An exposed β-strand edge beside a helix poses two chemical problems for a binder. The strand's backbone needs hydrogen-bond partners once water is displaced, while the surrounding mix of nonpolar and charged side chains needs a surface of matching shape and polarity. The site considered here belongs to a bacterial Gfo/Idh/MocA-like oxidoreductase N-terminal domain-containing protein, and the binder is a 123-residue nanobody.

Target sequence: MNNKRLGIGFIGGGFITRFHIQSLLAVRDVDVIGVMSKTLKSAEESADLANQIGVGDNAKAYKSITDMIADPKINALWVCSPNFARIETFEEIANAISSGKR

Starting nanobody: QLQLVESGGGLVQPGGSLRLSCEASGFTISNNGMGWYRQAPGKQRELVAFIFDSGSTIYADSVKGRFTISRDNAKNTVYLQMNSLRPEDTAIYYCAKGRQRGGIFFLSGYAYWGKGTPVTVSS

Structure prediction before any mutation:
């Protein structure tokens, strides 16, 4: 039952992210590992929320998507910001999901 | 079983055009992210173009404006239209099934790759 948990990295630190973090209270075997946002402050606030309500696994703000992909605890990215769809950002994600063996 | 079969590669002169096809079986392409990647000798495999399950597309800067990814859901086939080809586009081109659904991208597990179709752009 506890062999593999889903570790989520959120891309976006605003209302949508905080809404999804709160919804994870109803979901088993999922942890919030981190948040990345345009502003470090909003990423920190959202990561702090996850820890405060008990769905975080020492969640922290990340400076870049590259750092999130490199973290072995993060095995899913949840894109919650409409303005994060720059080619470089999605290029990193597309490469990661296509290589399979991060 | 999942299968991706690329076709349409070949030898073409600079400035020419090719259309690559990727026929998928064993899964429905419209429920998945799909991508075209390429690997030139001695280089890492790089993204060329990606189409999300929503139909939205992204392109590598090096091909933007010259290449177009598209799909035909009825034929379960993804295409790459390559125009204004340059010698630096020479590579083996691979179709891949990405692990993407909605806003969630899964970073673990296997992506499925085709065997590739070679493209050579040379005088």
């Amino acid at each position: 039952m506890n062999n593999k948990r889903l570790g989520i990295g959120f891309i976006g630190g605003g209302f949508i992210t905080r809404f999804h973090i709160q919804s994870l209270l109803a979901v088993r075997d999922v942890d919030v590992i981190g948040v990345m946002s345009k502003t470090l402050k909003s990423a920190e606030e959202s990561a702090d929320l996850a820890n405060q309500i008990g769905v975080g696994d020492n969640a922290k703000a990340y400076k870049s998507i590259t750092d999130m992909i490199a973290d072995p605890k993060i095995n899913a990215l949840w894109v919650c910001s409409p303005n994060f769809a720059r080619i470089e950002t999605f290029e990193e994600i597309a490469n990661a999901i296509s290589s399979g063996k991060r | 079983q999942l299968q991706l079969v690329e076709s349409g590669g070949g030898l073409v002169q600079p400035g020419g055009s090719l259309r690559l096809s990727c026929e998928a079986s064993g899964f429905t392409i419209s429920n998945n992210g799909m991508g075209w990647y390429r690997q030139a000798p001695g280089k890492q495999r790089e993204l060329v173009a990606f189409i999300f399950d929503s139909g939205s597309t992204i392109y590598a800067d090096s091909v933007k404006g010259r290449f177009t990814i598209s799909r035909d859901n009825a034929k379960n086939t993804v295409y790459l239209q390559m125009n204004s080809l340059r010698p630096e586009d020479t590579a083996i081109y691979y179709c891949a099934k990405g692990r993407q659904r909605g806003g969630i991208f899964f970073l673990s597990g296997y992506a499925y790759w085709g065997k590739g179709t070679p493209v050579t752009v040379s005088s």

Every structure and every effect on binding described here is computed, not measured. Residues are numbered sequentially along each chain, not by an antibody scheme, and all replacements are in the binder.

In the starting model, CDR3 residues G103, F105 and L107 form backbone hydrogen bonds with target V79, L77 and N75. CDR2 and the framework lie against the target's helical stretch from I87 to S98.

## Mutant 1

The predicted effect of Y59F+F106S+L107E+A111N on the starting design is strongly negative. Binder F106 originally rests on target L6 and A76, and binder L107 sits among target I69, I74, N75, L77 and R102. The mutant has no reliable pose. Putting serine and a charged glutamate on these largely nonpolar surfaces is a plausible cause, although no replacement is isolated.

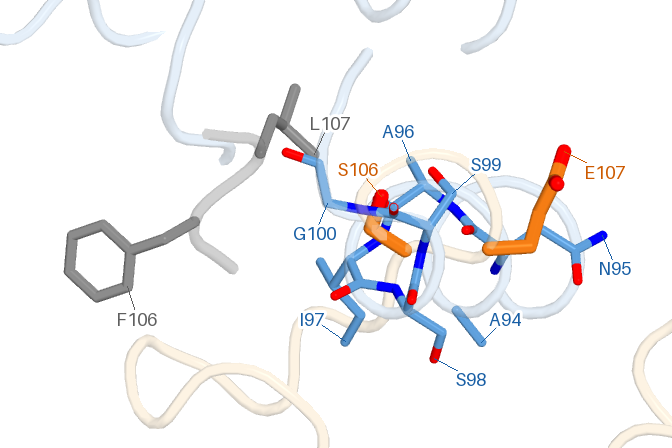
L107E and F106S laid onto the earlier pose near target A94 to G100, with old side chains gray, new ones orange and target residues blue. Here and below, any dashes link polar atoms that lie close in one sampled model; the text goes by what most predictions agree on, which may be fewer bonds.

## Mutant 2

I58L+G98S+F105M+L107I is about neutral in the prediction, so the starting design stays. Binder M105 and I107 preserve the backbone hydrogen bonds, but M105 keeps only target F90 among the ring's packing partners. Binder L58 moves toward target A85 and R86, and binder Y110 picks up target I97. Nonpolar exchanges appear tolerable here, perhaps because gains offset losses.

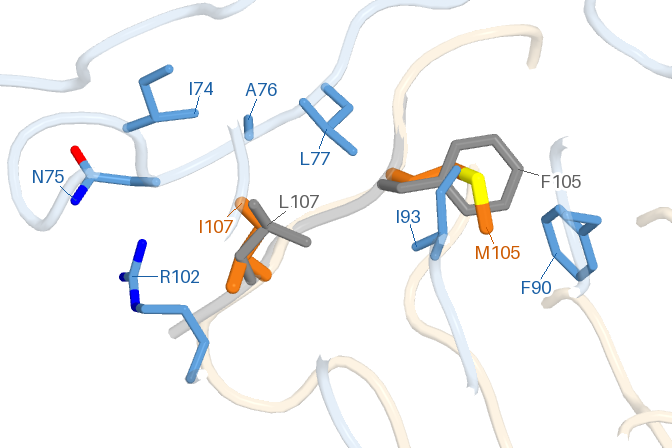
L107I and F105M with target I74 to L77, F90, I93 and R102.

## Mutant 3

For F105N+L107I+G109V+Y110N, the predicted effect is negative, and the binder cannot be placed with confidence. Its positions 109 and 110 have no steady contact to lose, and L107I is tolerated in mutant 2. Suspicion therefore falls on F105N, which offers a small polar amide to target V79, F90, I93 and I97.

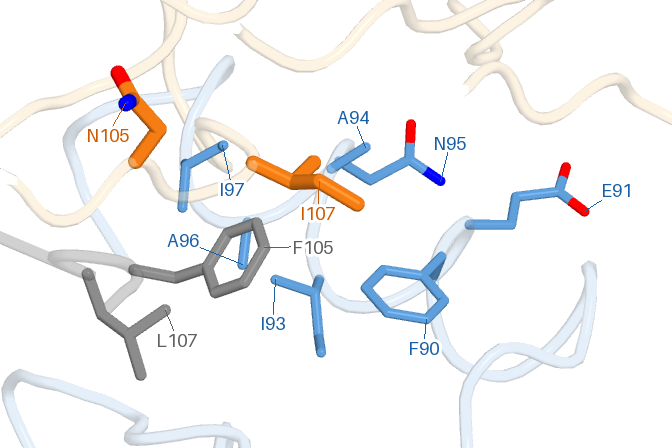
L107I and F105N laid onto the earlier pose, with target F90, I93 and I97.

## Mutant 4

S54D+I58T+S108G has a positive predicted effect and becomes the best design so far. Binder T58 meets target I87 and F90 just as isoleucine does, position 54 still lacks a steady partner, and position 108 trades a glancing contact with target N75 for one with R102. These contacts do not explain the gain.

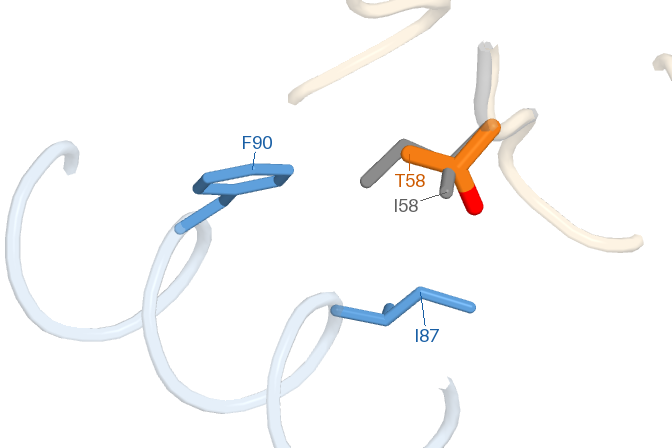
I58T with target I87 and F90, the old binder laid onto the new pose.

## Mutant 5

Adding F52T+G103M+F105M+A111F gives a strongly negative predicted effect, with no dependable pose. Two binder rings disappear at once: F52, which lies against target R86 and F90, and F105, which contacts target V79, T89, F90 and I93. Since F105M is tolerated in mutant 2, the cost may lie in the combined loss or in the bulk added elsewhere.

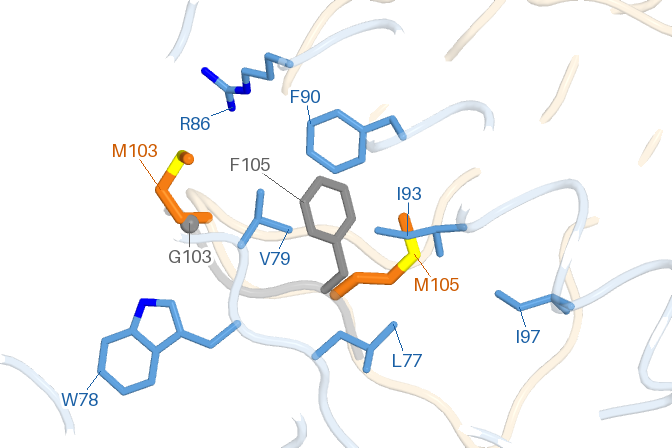
F105M and G103M with target L77 to V79, R86, F90, I93 and I97.

## Mutant 6

With F52W+S56K+G103Y+L107Q, the predicted effect is strongly negative and the pose uncertain. Binder L107 normally meets target I69, L77 and I93, among others, a setting that probably suits glutamine poorly. The large rings at binder positions 52 and 103 might also crowd the interface.

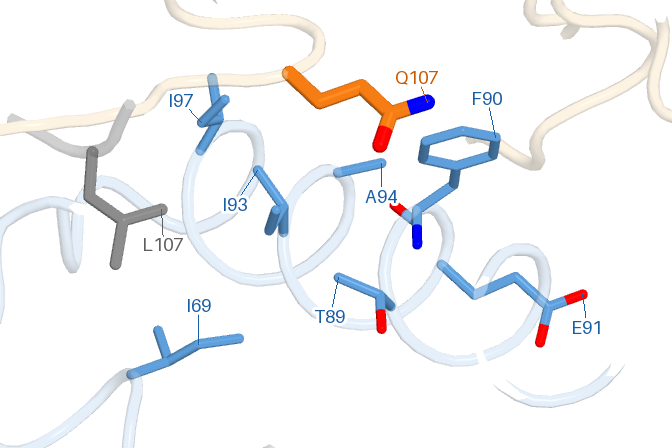
L107Q laid onto the earlier pose, with target I69, F90, I93 and I97.

## Mutant 7

The prediction for F52L+G98I+G109E+A111I is positive, and all four replacements are carried forward. The pose shifts, and binder I98 and I111 both pack against target I97, which glycine and alanine hardly reach. Binder L52 keeps target F90 but gives up R86, while binder E109 has no steady partner. Covering the nonpolar target I97 is a likely contribution.

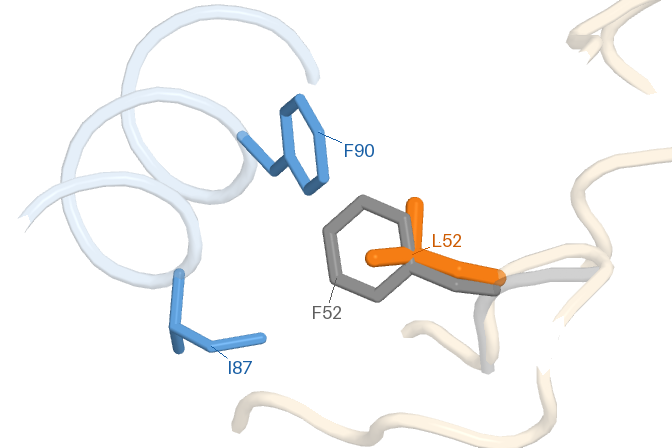
F52L with target I87 and F90, the old binder laid onto the new pose.

## Mutant 8

T58L alone has a positive predicted effect and joins the best design so far. In the shifted pose, binder T58 hydrogen-bonds to target E91. Leucine forfeits that bond but spans target I87, F90 and E91, and binder D61 no longer lies near the like charge of target E91. Broader packing and less repulsion apparently outweigh the hydrogen bond.

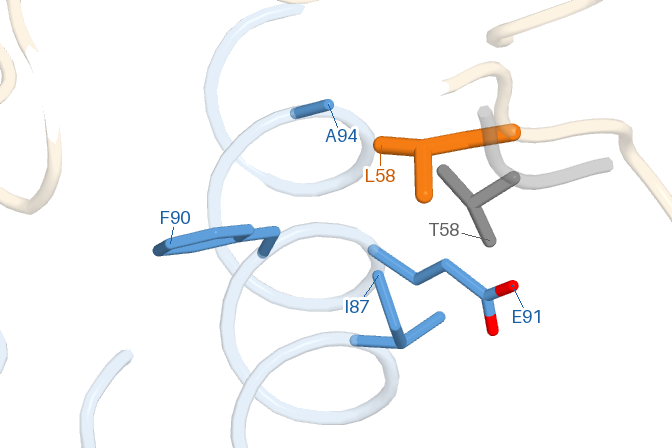
T58L with target I87, F90, E91 and A94.

## Mutant 9

L58R+G103N+F106I+Y110T comes out negative in the prediction. Binder R58 forms salt bridges with target E88 and E91, and binder N103 hydrogen-bonds to target R86. However, position 58 loses target F90, and binder I106 fails to reproduce the ring's packing on target L6 and A76. Polar groups pay a price for shedding water, so their new bonds may not repay the lost packing.

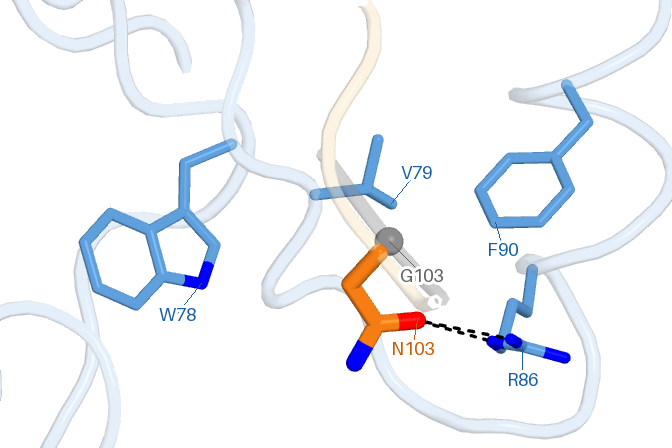
G103N with target W78, V79, R86 and F90.

## Mutant 10

The predicted effect of Y110F is neutral, and tyrosine is retained. Binder Y110 only grazes target N75, and phenylalanine likewise brushes target L6 and N75. The hydroxyl group seems to matter little at this peripheral position.

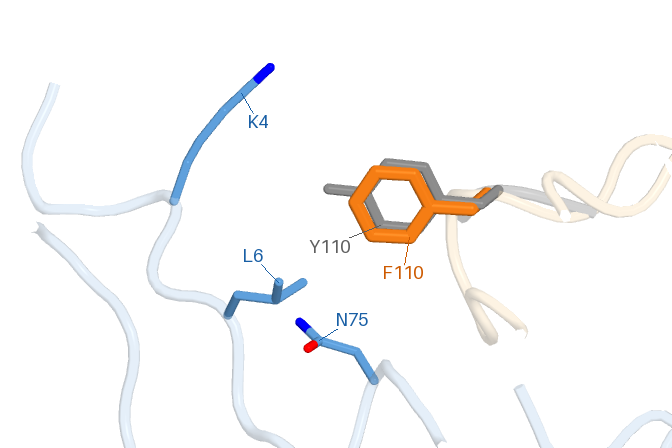
Y110F with target K4, L6 and N75.

## Mutant 11

G103L leaves predicted binding essentially unchanged and is not adopted. Leucine keeps the backbone hydrogen bond to target V79 and adds packing against target V79, R86 and F90. There is evidently room for a side chain, but extra contacts need not bring a net gain.

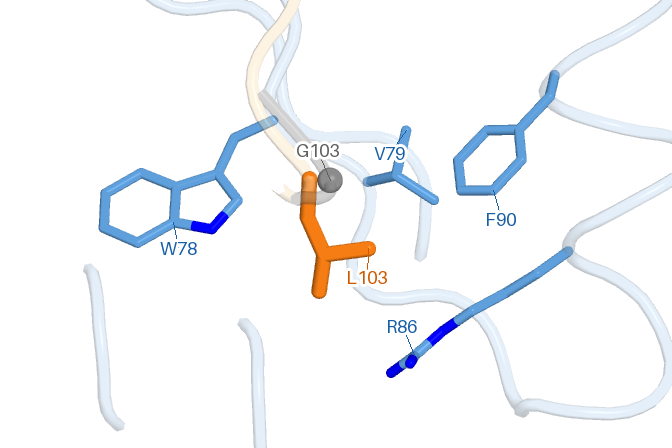
G103L with target W78, V79, R86 and F90.

## Mutant 12

For the reversion I111A, the predicted effect is negative. Binder I111 rests against target I97, whereas alanine makes no steady contact. This isolates one replacement from mutant 7 and supports the inference that reaching target I97 is useful, so isoleucine stays.

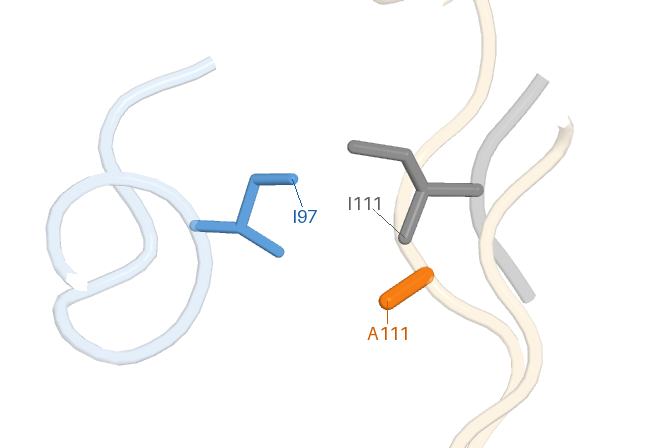
I111A with target I97.

## Mutant 13

G33A, in CDR1, produces a positive predicted effect and is kept. Where glycine has no steady contact, the new methyl group meets target F90. Binder F50 also moves from target A94 to F90, binder L52 gains target I87, and binder D53 forms a salt bridge with target R86. One small addition appears to settle neighboring CDR2 against the helix.

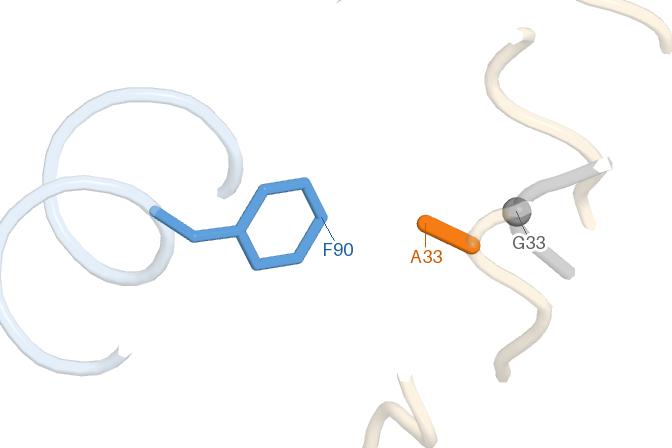
G33A with target F90.

## Mutant 14

T57S is neutral in the prediction, leaving the best design so far unchanged. Threonine and serine both merely skim target I87, so the deleted methyl group probably contributes little.

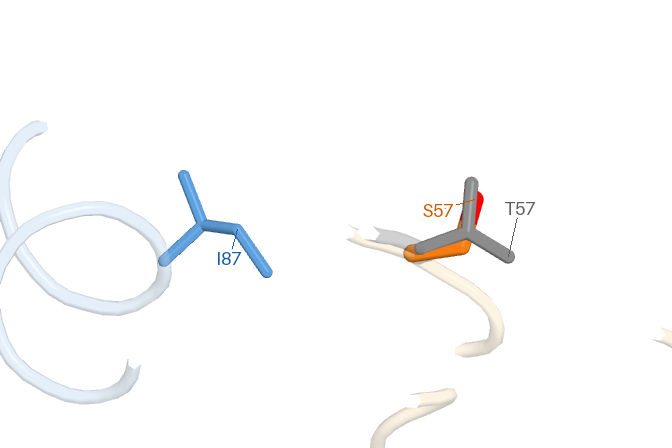
T57S with target I87.

## Mutant 15

A strongly negative predicted effect follows from S56D+R101I+F106L+Y110I. Binder L106 keeps target A76 but loses L6. The salt bridge that binder E109 by now makes with target K4 also disappears, as does the contact of binder L47 with target N95. The other three replaced positions have little direct contact, which points toward F106L without isolating it.

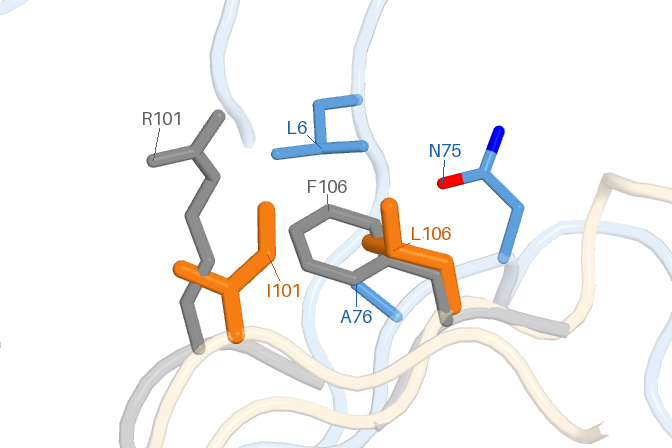
F106L and R101I with target L6, N75 and A76.

## Mutant 16

The predicted effect of Y59N is strongly negative. Either side chain only brushes target E91, but binder A33 and F50 lose target F90, binder L52 loses target I87, and binder D61 again approaches the like charge of target E91. Tyrosine probably acts indirectly, supporting the surface that faces the helix.

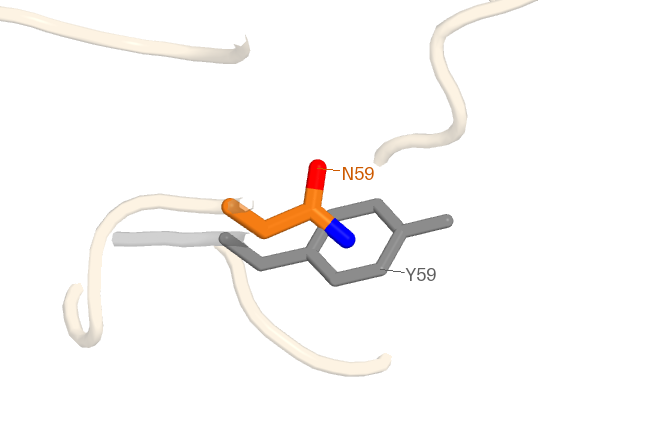
Y59N, with no target residue close enough to be drawn.

## Mutant 17

G103R+L107G+G108D has a large negative predicted effect. Binder G107 retains the backbone hydrogen bond to target N75 but has no side chain to lay against target L77 and I97. The pose shifts, and the salt bridge from binder D53 to target R86 breaks. A new hydrogen bond from binder R103 to the backbone of target S81 apparently cannot compensate.

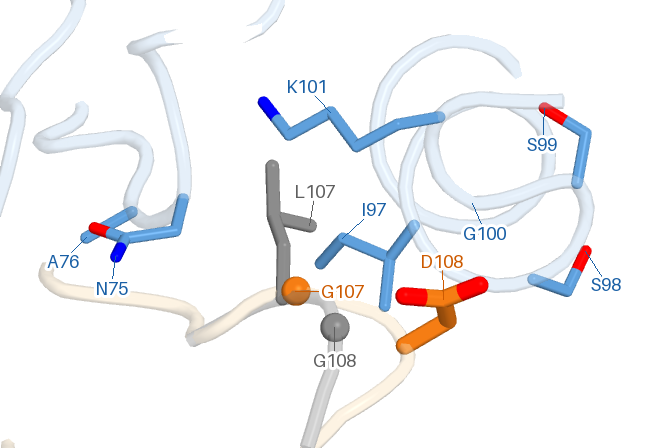
L107G and G108D with target N75, A76 and I97 to K101.

## Mutant 18

With G102A, the predicted effect is negative. Both residues make only fleeting contact with target R86, although binder L47 loses target N95. The local contacts offer no explanation, but glycine may allow a loop conformation that alanine disfavors.

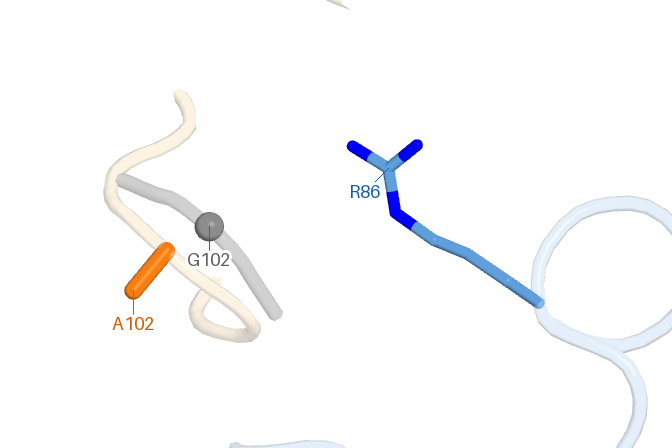
G102A with target R86.

## Mutant 19

The prediction for G102D+I104W+L107T+E109D is strongly negative. Binder W104 extends its contacts from target W78 to L6, I8 and A76, and binder D109 preserves the salt bridge to target K4. Binder T107, however, keeps its backbone bond while losing packing on target N75 and I97. That loss and the removal of binder G102, costly in mutant 18, are plausible causes.

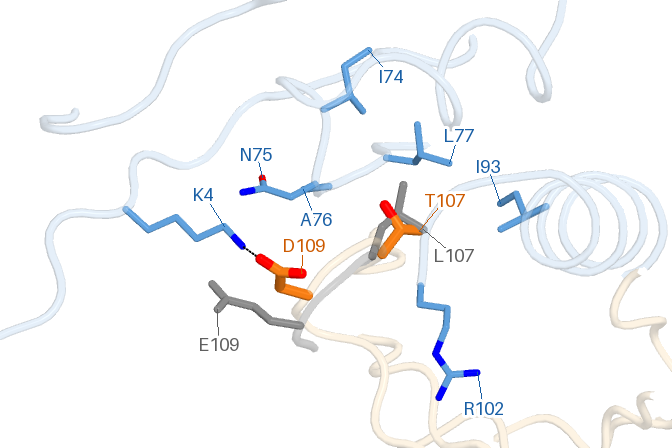
L107T and E109D with target K4, I74 to L77, I93 and R102.

## The final design and the needs of the site

The best design overall is mutant 13, whose predicted binding is far better than that of the start and whose modelled interface is confident. It carries G33A+F52L+S54D+I58L+G98I+S108G+G109E+A111I.

Final sequence: QLQLVESGGGLVQPGGSLRLSCEASGFTISNNAMGWYRQAPGKQRELVAFILDDGSTLYADSVKGRFTISRDNAKNTVYLQMNSLRPEDTAIYYCAKIRQRGGIFFLGEYIYWGKGTPVTVSS

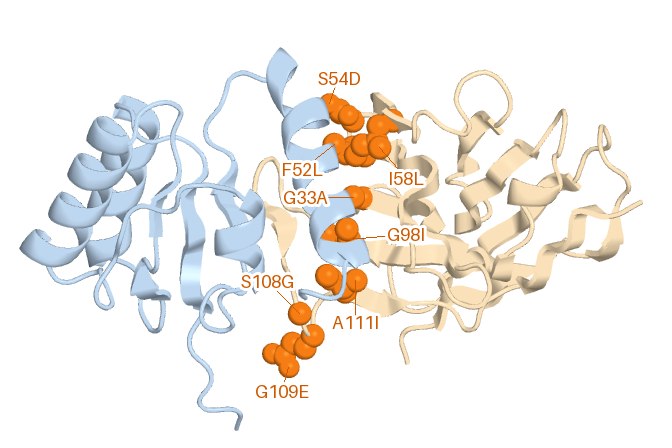
The final complex, with the target pale blue, the binder pale orange and side chains that differ from the start as orange spheres.

The predictions favor a CDR3 that pairs with the target's strand edge through the backbone of positions 103, 105 and 107 and surrounds those bonds with nonpolar side chains. Binder I104 covers target W78, binder F106 covers target L6 and A76, and binder F105 and L107 reach between strand and helix. Methionine at 105 and isoleucine at 107 are tolerated in one combination, as is leucine alone at 103.

Along the helix, the predictions favor binder A33, F50, L52 and L58 around target F90, and binder I98 and I111 against target I97. Single replacements support the choices at 33, 58 and 111. Salt bridges from binder D53 and E109 to target R86 and K4 border this nonpolar center.

The changes to avoid, according to the predictions, are polar residues at binder positions 105 and 107, glycine at 107 and loss of the ring at 106, although this evidence comes from combined replacements. New salt bridges appear a poor exchange for packing on target F90. Binder Y59 and G102 are best retained, even though they scarcely touch the target.